Q: The target is a helix-turn-helix domain-containing protein from Marinifilum.

Target sequence: MIIIFIVTKATLGRDLGDHFIASYITLIIYLASIKVVNDSLFFKKSNTAKVPEKYSKSSLNESQKDKILDQLNQMMQNEEYFTNNMASLPNLSKKIGCVSHHVSQVINERLEKSFFEWMAELRVEKAKELLSQNENQNITIEELAERVGYNSKSSFNKAFKKHTSQTPTQFKNSL

Starting nanobody, numbered sequentially along the chain: DVQLVESGGGLVQPGGSLRLSCAASESSFRFFSMAWYRQGPGEQRELVAVIFSSGNTFYADSVKGRFTISRDNAKNMVYLLMSNLRPEDTAVYYCNRLDSEPWGQGTQVTVSS

Modelled complex:
Amino acid sequence: MIIIFIVTKATLGRDLGDHFIASYITLIIYLASIKVVNDSLFFKKSNTAKVPEKYSKSSLNESQKDKILDQLNQMMQNEEYFTNNMASLPNLSKKIGCVSHHVSQVINERLEKSFFEWMAELRVEKAKELLSQNENQNITIEELAERVGYNSKSSFNKAFKKHTSQTPTQFKNSL
Amino acid sequence: DVQLVESGGGLVQPGGSLRLSCAASESSFRFFSMAWYRQGPGEQRELVAVIFSSGNTFYADSVKGRFTISRDNAKNMVYLLMSNLRPEDTAVYYCNRLDSEPWGQGTQVTVSS
């Protein structure tokens, strides 16, 4: 419907409804842009089958992407980088000796998520483990949030509920 | 979506052993807490064992000392080694991320003489 509306508007000219149509079209383009970003498969498929930009000056080859991913996994597994409350894409990129754009590209393509989404996921997974340990039976939500890298209880609770559909307390009681 | 495929179930005599396998298709598998659950006839699904990304484990009291959960992050596999099986261990066994949906088809384990 919306694509048909856009085509119709382009061919017919305008009248009193142009302000509403322009606002509506802008919203639709924005929503479509969100879908394209979420569908990182589109970008990955053009790397494998099509070569419209095979000579692109900013493209990583698959071996370089594998190396960057390995470095990222080591930082998360060995250093638990995600627990750093100052974690950022520029800081992580500097630590592994890569350009931030390439790091973001690898995360988006290989993990199909943004840097922010990946950090939140890892922090929540660590929180699940901490809540399951006997030595943490009396841990406060504030302490838990801090230990997994959140600056506030509110941000932590939001992320935890988004990823588990439960509060941290509900999760602990369900073990 | 993550696909989880359970296998390795079967018919075994009391005191026997089975090894269940779970194949995951998730590229971030090594960072997830993975679990085995079971559902006996007419029963609710219950947690059996958990393995965290750290390699630490958790077991339900009913299976502690008899079952061993393990993982192979290179192959995206989770295993449940079940030893000294009893008739009450008869159930459909499911693999999943800890406290996640949806559920796979599971693998049937029947312990019967």
């Amino acid at each position: 419907m919306i694509i048909i509306f856009i085509v119709t508007k382009a061919t017919l000219g305008r009248d009193l409804g142009d302000h509403f149509i322009a606002s509506y079209i802008t919203l639709i383009i924005y929503l479509a842009s969100i879908k394209v970003v979420n569908d990182s498969l589109f970008f990955k498929k053009s790397n494998t089958a099509k070569v419209p930009e095979k000579y692109s000056k900013s493209s990583l080859n698959e071996s370089q992407k594998d190396k960057i991913l390995d470095q990222l996994n080591q930082m998360m597994q060995n250093e638990e980088y995600f627990t750093n409350n100052m974690a950022s894409l520029p800081n992580l990129s500097k630590k592994i000796g890569c350009v931030s754009h390439h790091v973001s590209q690898v995360i988006n393509e290989r993990l199909e998520k943004s840097f922010f989404e990946w950090m939140a996921e890892l922090r929540v997974e660590k929180a699940k483990e901490l809540l399951s340990q006997n030595e943490n039976q009396n841990i406060t939500i504030e302490e838990l949030a801090e230990r997994v890298g959140y600056n506030s209880k509110s941000s932590f609770n939001k992320a935890f509920k988004k990823h588990t559909s439960q509060t941290p307390t509900q999760f602990k009681n369900s073990l | 979506d993550v696909q989880l495929v359970e296998s390795g179930g079967g018919l075994v005599q009391p005191g026997g052993s089975l090894r269940l396998s779970c194949a995951a298709s998730e590229s971030s598998f090594r960072f997830f807490s993975m679990a085995w659950y079971r559902q006996g006839p007419g029963e609710q699904r219950e947690l059996v064992a958990v393995i965290f990304s750290s390699g630490n484990t958790f077991y339900a009291d009913s299976v502690k000392g008899r079952f061993t959960i393990s993982r192979d992050n290179a192959k995206n596999m989770v295993y449940l080694l079940m030893s000294n099986l009893r008739p009450e261990d008869t159930a459909v066994y499911y693999c999943n991320r800890l406290d996640s949906e949806p559920w796979g088809q599971g693998t049937q384990v029947t312990v019967s003489s």

A: All structures and binding outcomes here are computed rather than measured.

Q: I'm curious whether F31A leaves the target bound more firmly than the starting design, our reference, does.

A: No, far less firmly, by prediction. The binder's Phe31, in CDR1, nestles against the target's Asn73, Met76, Gln77, Trp118 and Leu122. Alanine probably leaves this largely hydrophobic patch unfilled, and no reliable binding pose emerges.

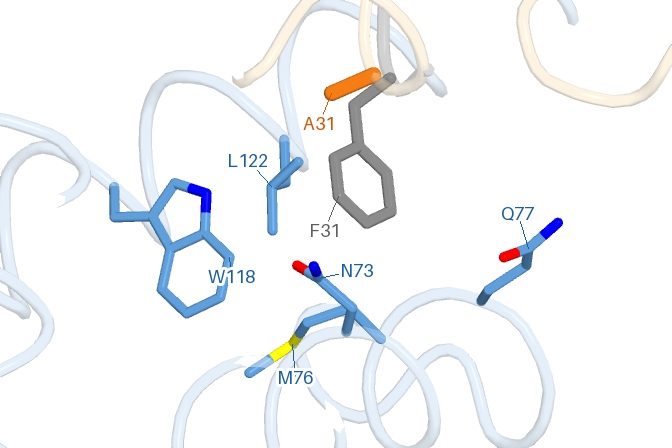
F31A overlaid on the reference pose, with the old side chain gray, the new one orange, and target residues, including Met76, Trp118 and Leu122, blue. Throughout, dashed lines are the polar contacts of just the one model drawn; the discussion ignores those that don't recur across predictions.

Q: Does S27N/F31R impair binding?

A: Yes, predicted binding is severely impaired, and the pose becomes uncertain. The binder's Ser27, in CDR1, normally hydrogen-bonds to the backbone of target Arg110. Putting a charge in Phe31's greasy site is a plausible cause, but the mutations aren't tested separately.

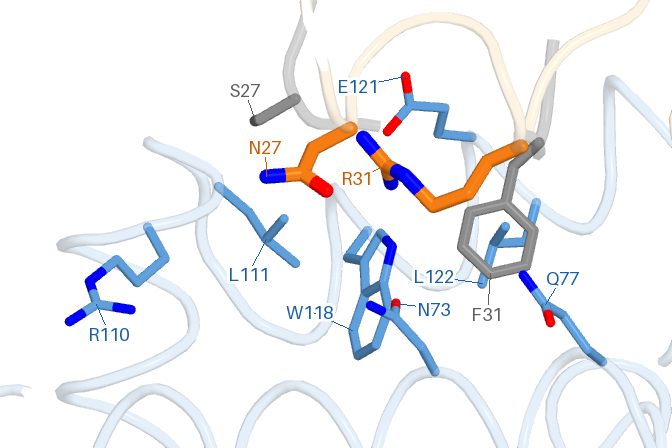
S27N/F31R near target Arg110, Trp118 and Leu122.

Q: What is the net effect of R97K?

A: Essentially none is predicted, so the reference stays. The binder's Arg97, in CDR3, only grazes target Glu125, and lysine keeps the positive charge without making any lasting contact.

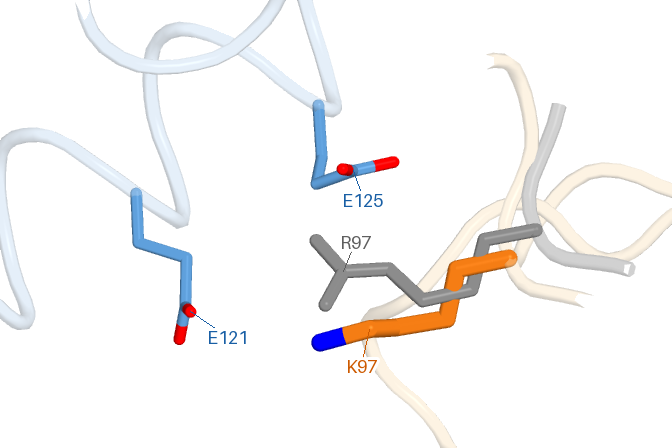
R97K beside target Glu121 and Glu125.

Q: Does the nanobody bind better with S33E?

A: No, it is predicted to bind far worse, with no dependable pose. The binder's Ser33, in CDR1, hydrogen-bonds to target Glu125 through both backbone and side chain. Glutamate would likely be repelled by that acidic partner.

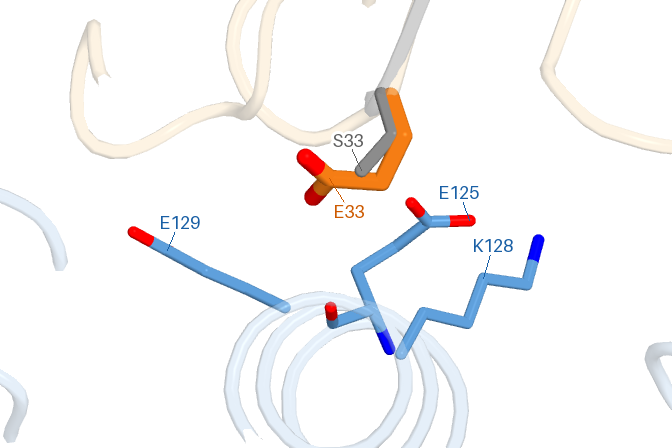
S33E overlaid on the reference pose, with target Glu125, Lys128 and Glu129.

Q: What happens to affinity with S33V?

A: Predicted affinity falls sharply, and the binder's placement is again uncertain. Valine is uncharged, so repulsion can't be the whole story here. The position seems to need serine's small size, its hydroxyl, or both.

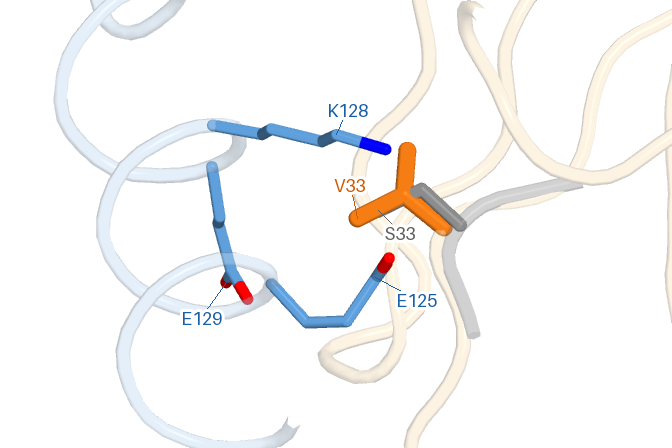
S33V near target Glu125, Lys128 and Glu129.

Q: Is the target held more firmly with L98W?

A: No, less firmly in the prediction. The binder's Leu98, in CDR3, rests against target Phe171. Tryptophan is also hydrophobic but may be too bulky, though without a trustworthy pose that remains an inference.

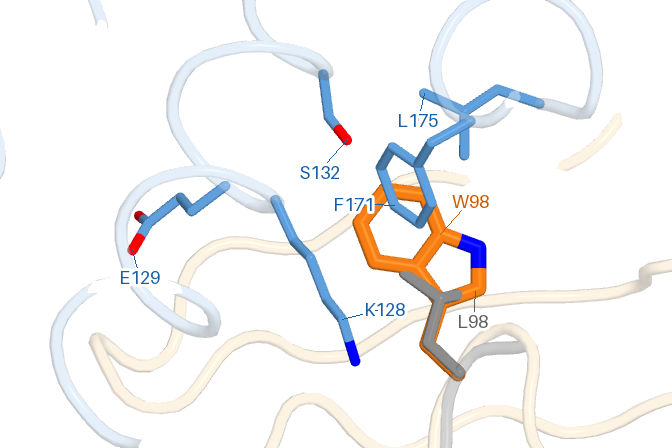
L98W overlaid on the reference pose, with target Lys128, Phe171 and Leu175.

Q: Does F58N impair binding?

A: Yes, computed binding suffers badly, and no convincing pose remains. The binder's Phe58, in CDR2, has no stable contact with the target in the reference, so the contacts don't explain this loss.

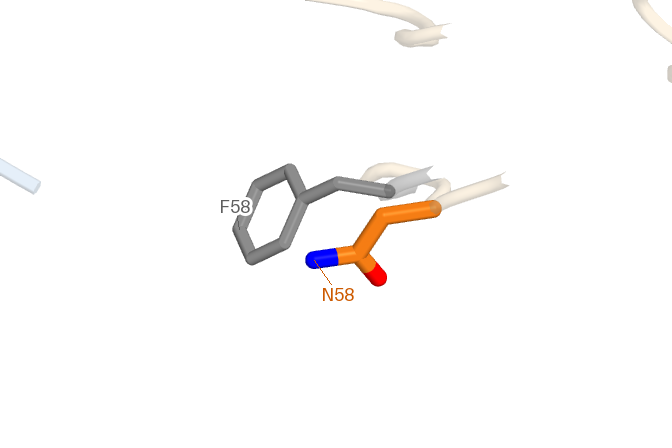
F58N, with no target residue close enough to be drawn.

Q: What is the net effect of altering the reference to S27E/S33Y?

A: A large predicted loss, with the pose unresolved. Both binder serines make hydrogen bonds in the reference, to target Arg110 and Glu125 respectively. Tyrosine may crowd position 33, consistent with the earlier replacements there, but S27E could also contribute.

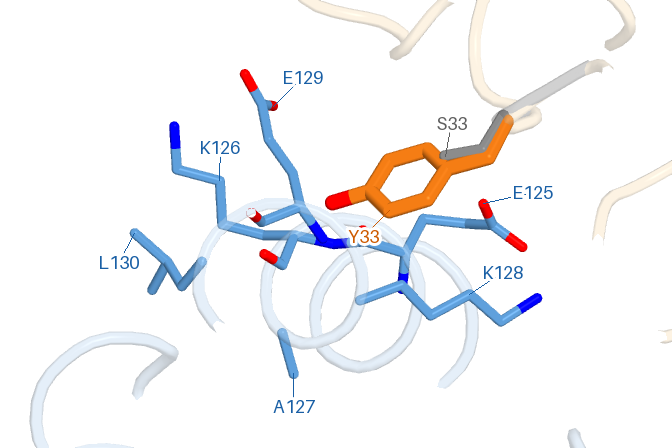
S33Y overlaid on the reference pose, with target Glu125, Lys128 and Glu129.

Q: Is binding better with F32R/S54K?

A: No, it is modelled as far worse. The binder's Phe32, in CDR1, lies against target Glu121 and Glu125, while its Ser54, in CDR2, hydrogen-bonds to target Glu129. Positive charges look complementary, yet the variant has no reliable pose. Shape may matter more than charge at one or both sites.

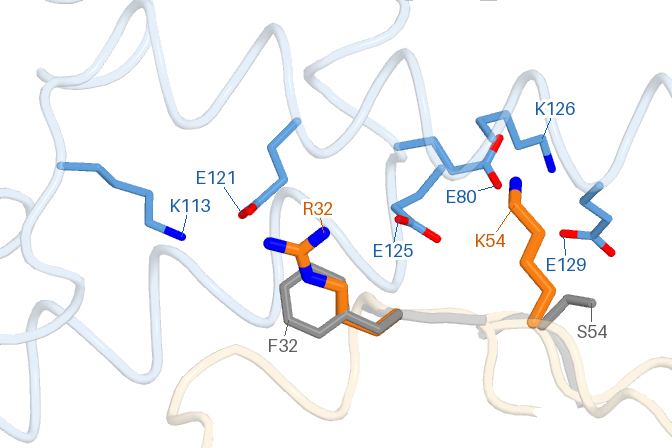
F32R/S54K overlaid on the reference pose, with target Glu121, Glu125 and Glu129.

Q: What happens to affinity when F52V is introduced?

A: Expected affinity drops steeply, and the binder can't be placed with confidence. Its Phe52, in CDR2, covers target Glu129 and Ser132, a surface that valine is probably too short to reach.

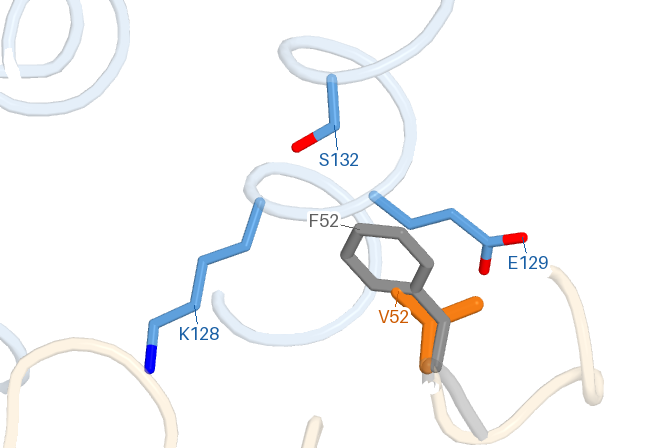
F52V overlaid on the reference pose, with target Lys128, Glu129 and Ser132.

Q: I wonder whether D99A leaves the target bound more firmly.

A: Yes, far more firmly by prediction, and this variant becomes the reference. The binder's Asp99, in CDR3, touches target Phe171 and hydrogen-bonds to Ser174. Alanine gives up that bond and sits against target Thr164 and Phe171.

Nearby, binder Arg97 gains a salt bridge to target Glu121, and the backbone of binder Leu98 gains a hydrogen bond to target Lys128. Removing a charge beside an aromatic ring may let the loop settle closer.

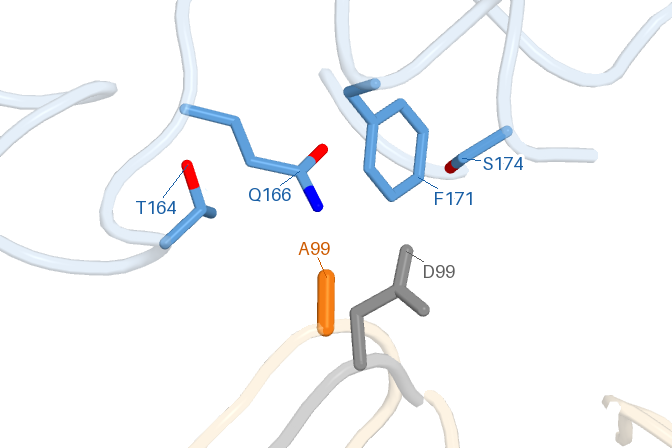
D99A beside target Thr164, Phe171 and Ser174.

Q: Does adding S53R impair binding?

A: Yes, predicted binding is impaired. The binder's Ser53, in CDR2, only brushes target Glu129. Arginine forms salt bridges with target Glu80 and Glu129 and leans on Glu125, but also approaches the target's positive Lys126. That repulsion, or the cost of immobilizing a long side chain, may outweigh the new contacts.

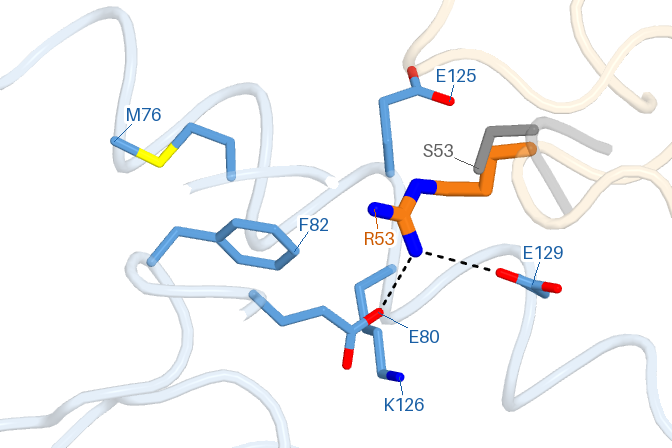
S53R among target Glu80, Glu125, Lys126 and Glu129.

Q: What is the net effect of F58R/S100G?

A: A predicted net gain, so both mutations join D99A in the reference. The binder's Phe58 only skims target Leu175, whereas arginine hydrogen-bonds to the backbone of target Ser132. In CDR3, binder Ser100 lightly touches target Lys128 and His163, and glycine makes no lasting contact. The salt bridge from binder Arg97 to target Glu121 disappears. The new hydrogen bond or a more flexible loop could help, but neither mutation can be credited alone.

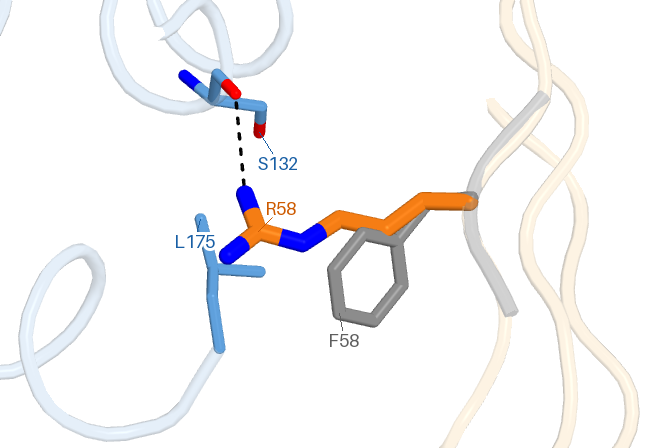
F58R near target Ser132 and Leu175.

Q: Does the nanobody bind better with A99V?

A: No, it is predicted to bind worse. In this reference, binder Ala99 contacts target Phe171, and valine reaches Thr164 as well. Those contacts don't explain the loss, though a branched side chain may strain the loop.

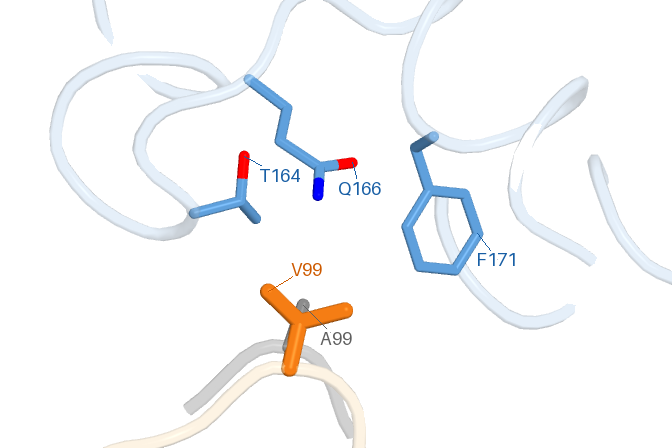
A99V beside target Thr164, Gln166 and Phe171.

Q: What happens to affinity with F32L?

A: Computed affinity rises, and the mutation is carried into the reference. Leucine lies against target Glu121 and Glu125, as phenylalanine does. Elsewhere in CDR1, Ser27 gains contact with target Leu111, and binder Ser28 hydrogen-bonds to target Lys113, although binder Glu26 nears the like-charged target Glu121. The smaller side chain seems to let the loop fit better.

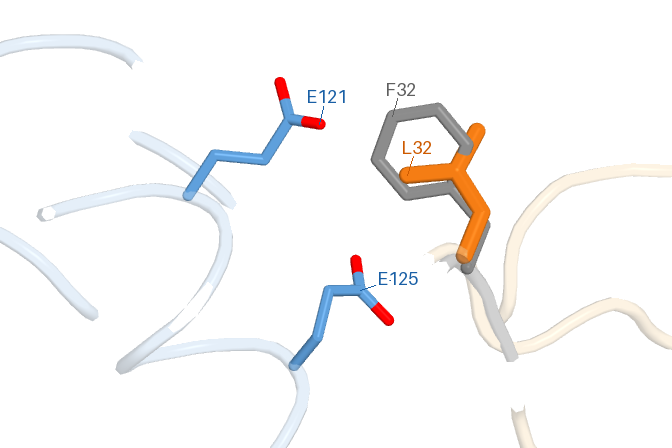
F32L with target Glu121 and Glu125.

Q: Does L98E give a firmer hold than the reference?

A: No, a far weaker one is predicted. The binder's Leu98 presses against target Lys128 and Phe171. Glutamate keeps the backbone hydrogen bond to Lys128 and the Phe171 contact, but loses the packing against the lysine. Despite that nearby positive charge, the site appears to prefer a nonpolar side chain.

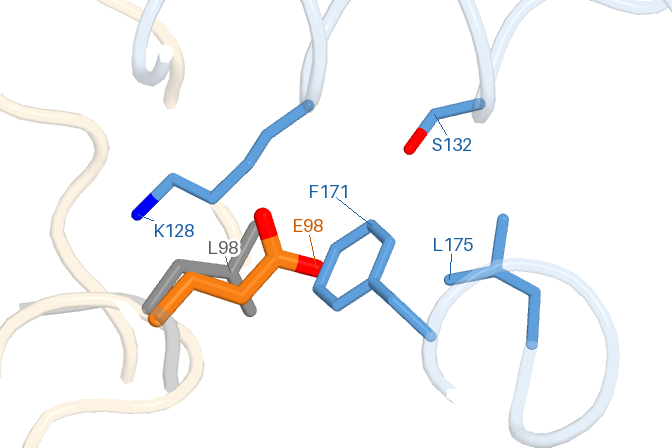
L98E near target Lys128, Phe171 and Leu175.

Q: Does F52Y/L98Y impair binding?

A: Yes, modelled binding is greatly impaired. Binder Tyr52 still touches target Glu129 but trades packing against Ser132 for a hydrogen bond. Binder Tyr98 keeps its backbone bond and its contact with target Phe171, but no longer packs against Lys128. The pose shifts, and CDR1's Ser27 and Ser28 lose contacts with target Leu111, Lys113 and Glu121. Extra bulk at either position may displace the nanobody.

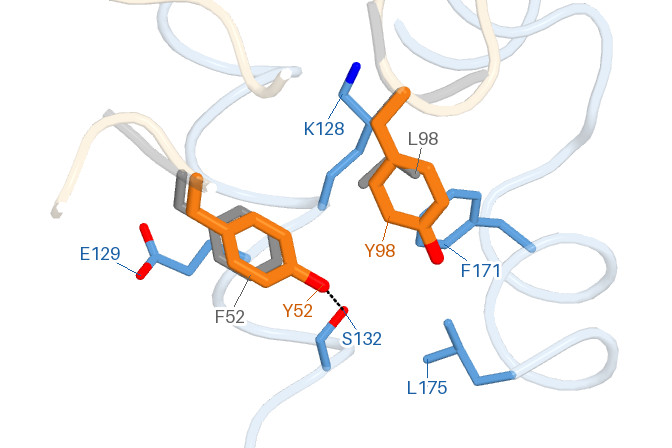
F52Y/L98Y with target Lys128, Glu129, Ser132 and Phe171.

Q: Which design is best overall?

A: The F32L/F58R/D99A/S100G variant, which has a confidently modelled interface and far better predicted binding than the start.

Its sequence: DVQLVESGGGLVQPGGSLRLSCAASESSFRFLSMAWYRQGPGEQRELVAVIFSSGNTRYADSVKGRFTISRDNAKNMVYLLMSNLRPEDTAVYYCNRLAGEPWGQGTQVTVSS

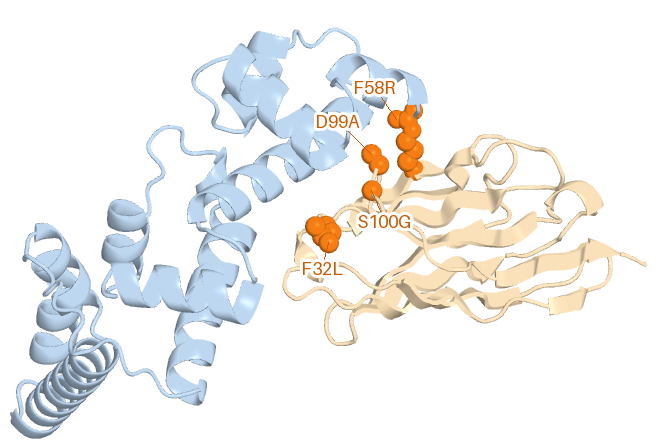
The final complex, with the target pale blue, the binder pale orange and the side chains that differ from the start as orange spheres.

Q: What does this target want from a binder?

A: In CDR1, the predictions favor aromatic Phe31 against the target's Met76, Trp118 and Leu122, leucine over phenylalanine at position 32, and small, polar Ser33 bonding to target Glu125. In CDR2, they favor Phe52 over target Glu129 and Ser132, with binder Ser54 and Asn56 hydrogen-bonding to that glutamate. Binder Arg58 is favored in combination with Gly100. In CDR3, nonpolar Leu98 and small Ala99 suit the surface around target Phe171.

They argue against shrinking binder residues 31 or 52, replacing Ser33, or placing asparagine at 58, glutamate or a large aromatic at 98, or aspartate or valine at 99. The variants that add positive residues opposite the target's glutamates also fare worse, even where salt bridges form, which suggests that fit matters more here than simply matching charges.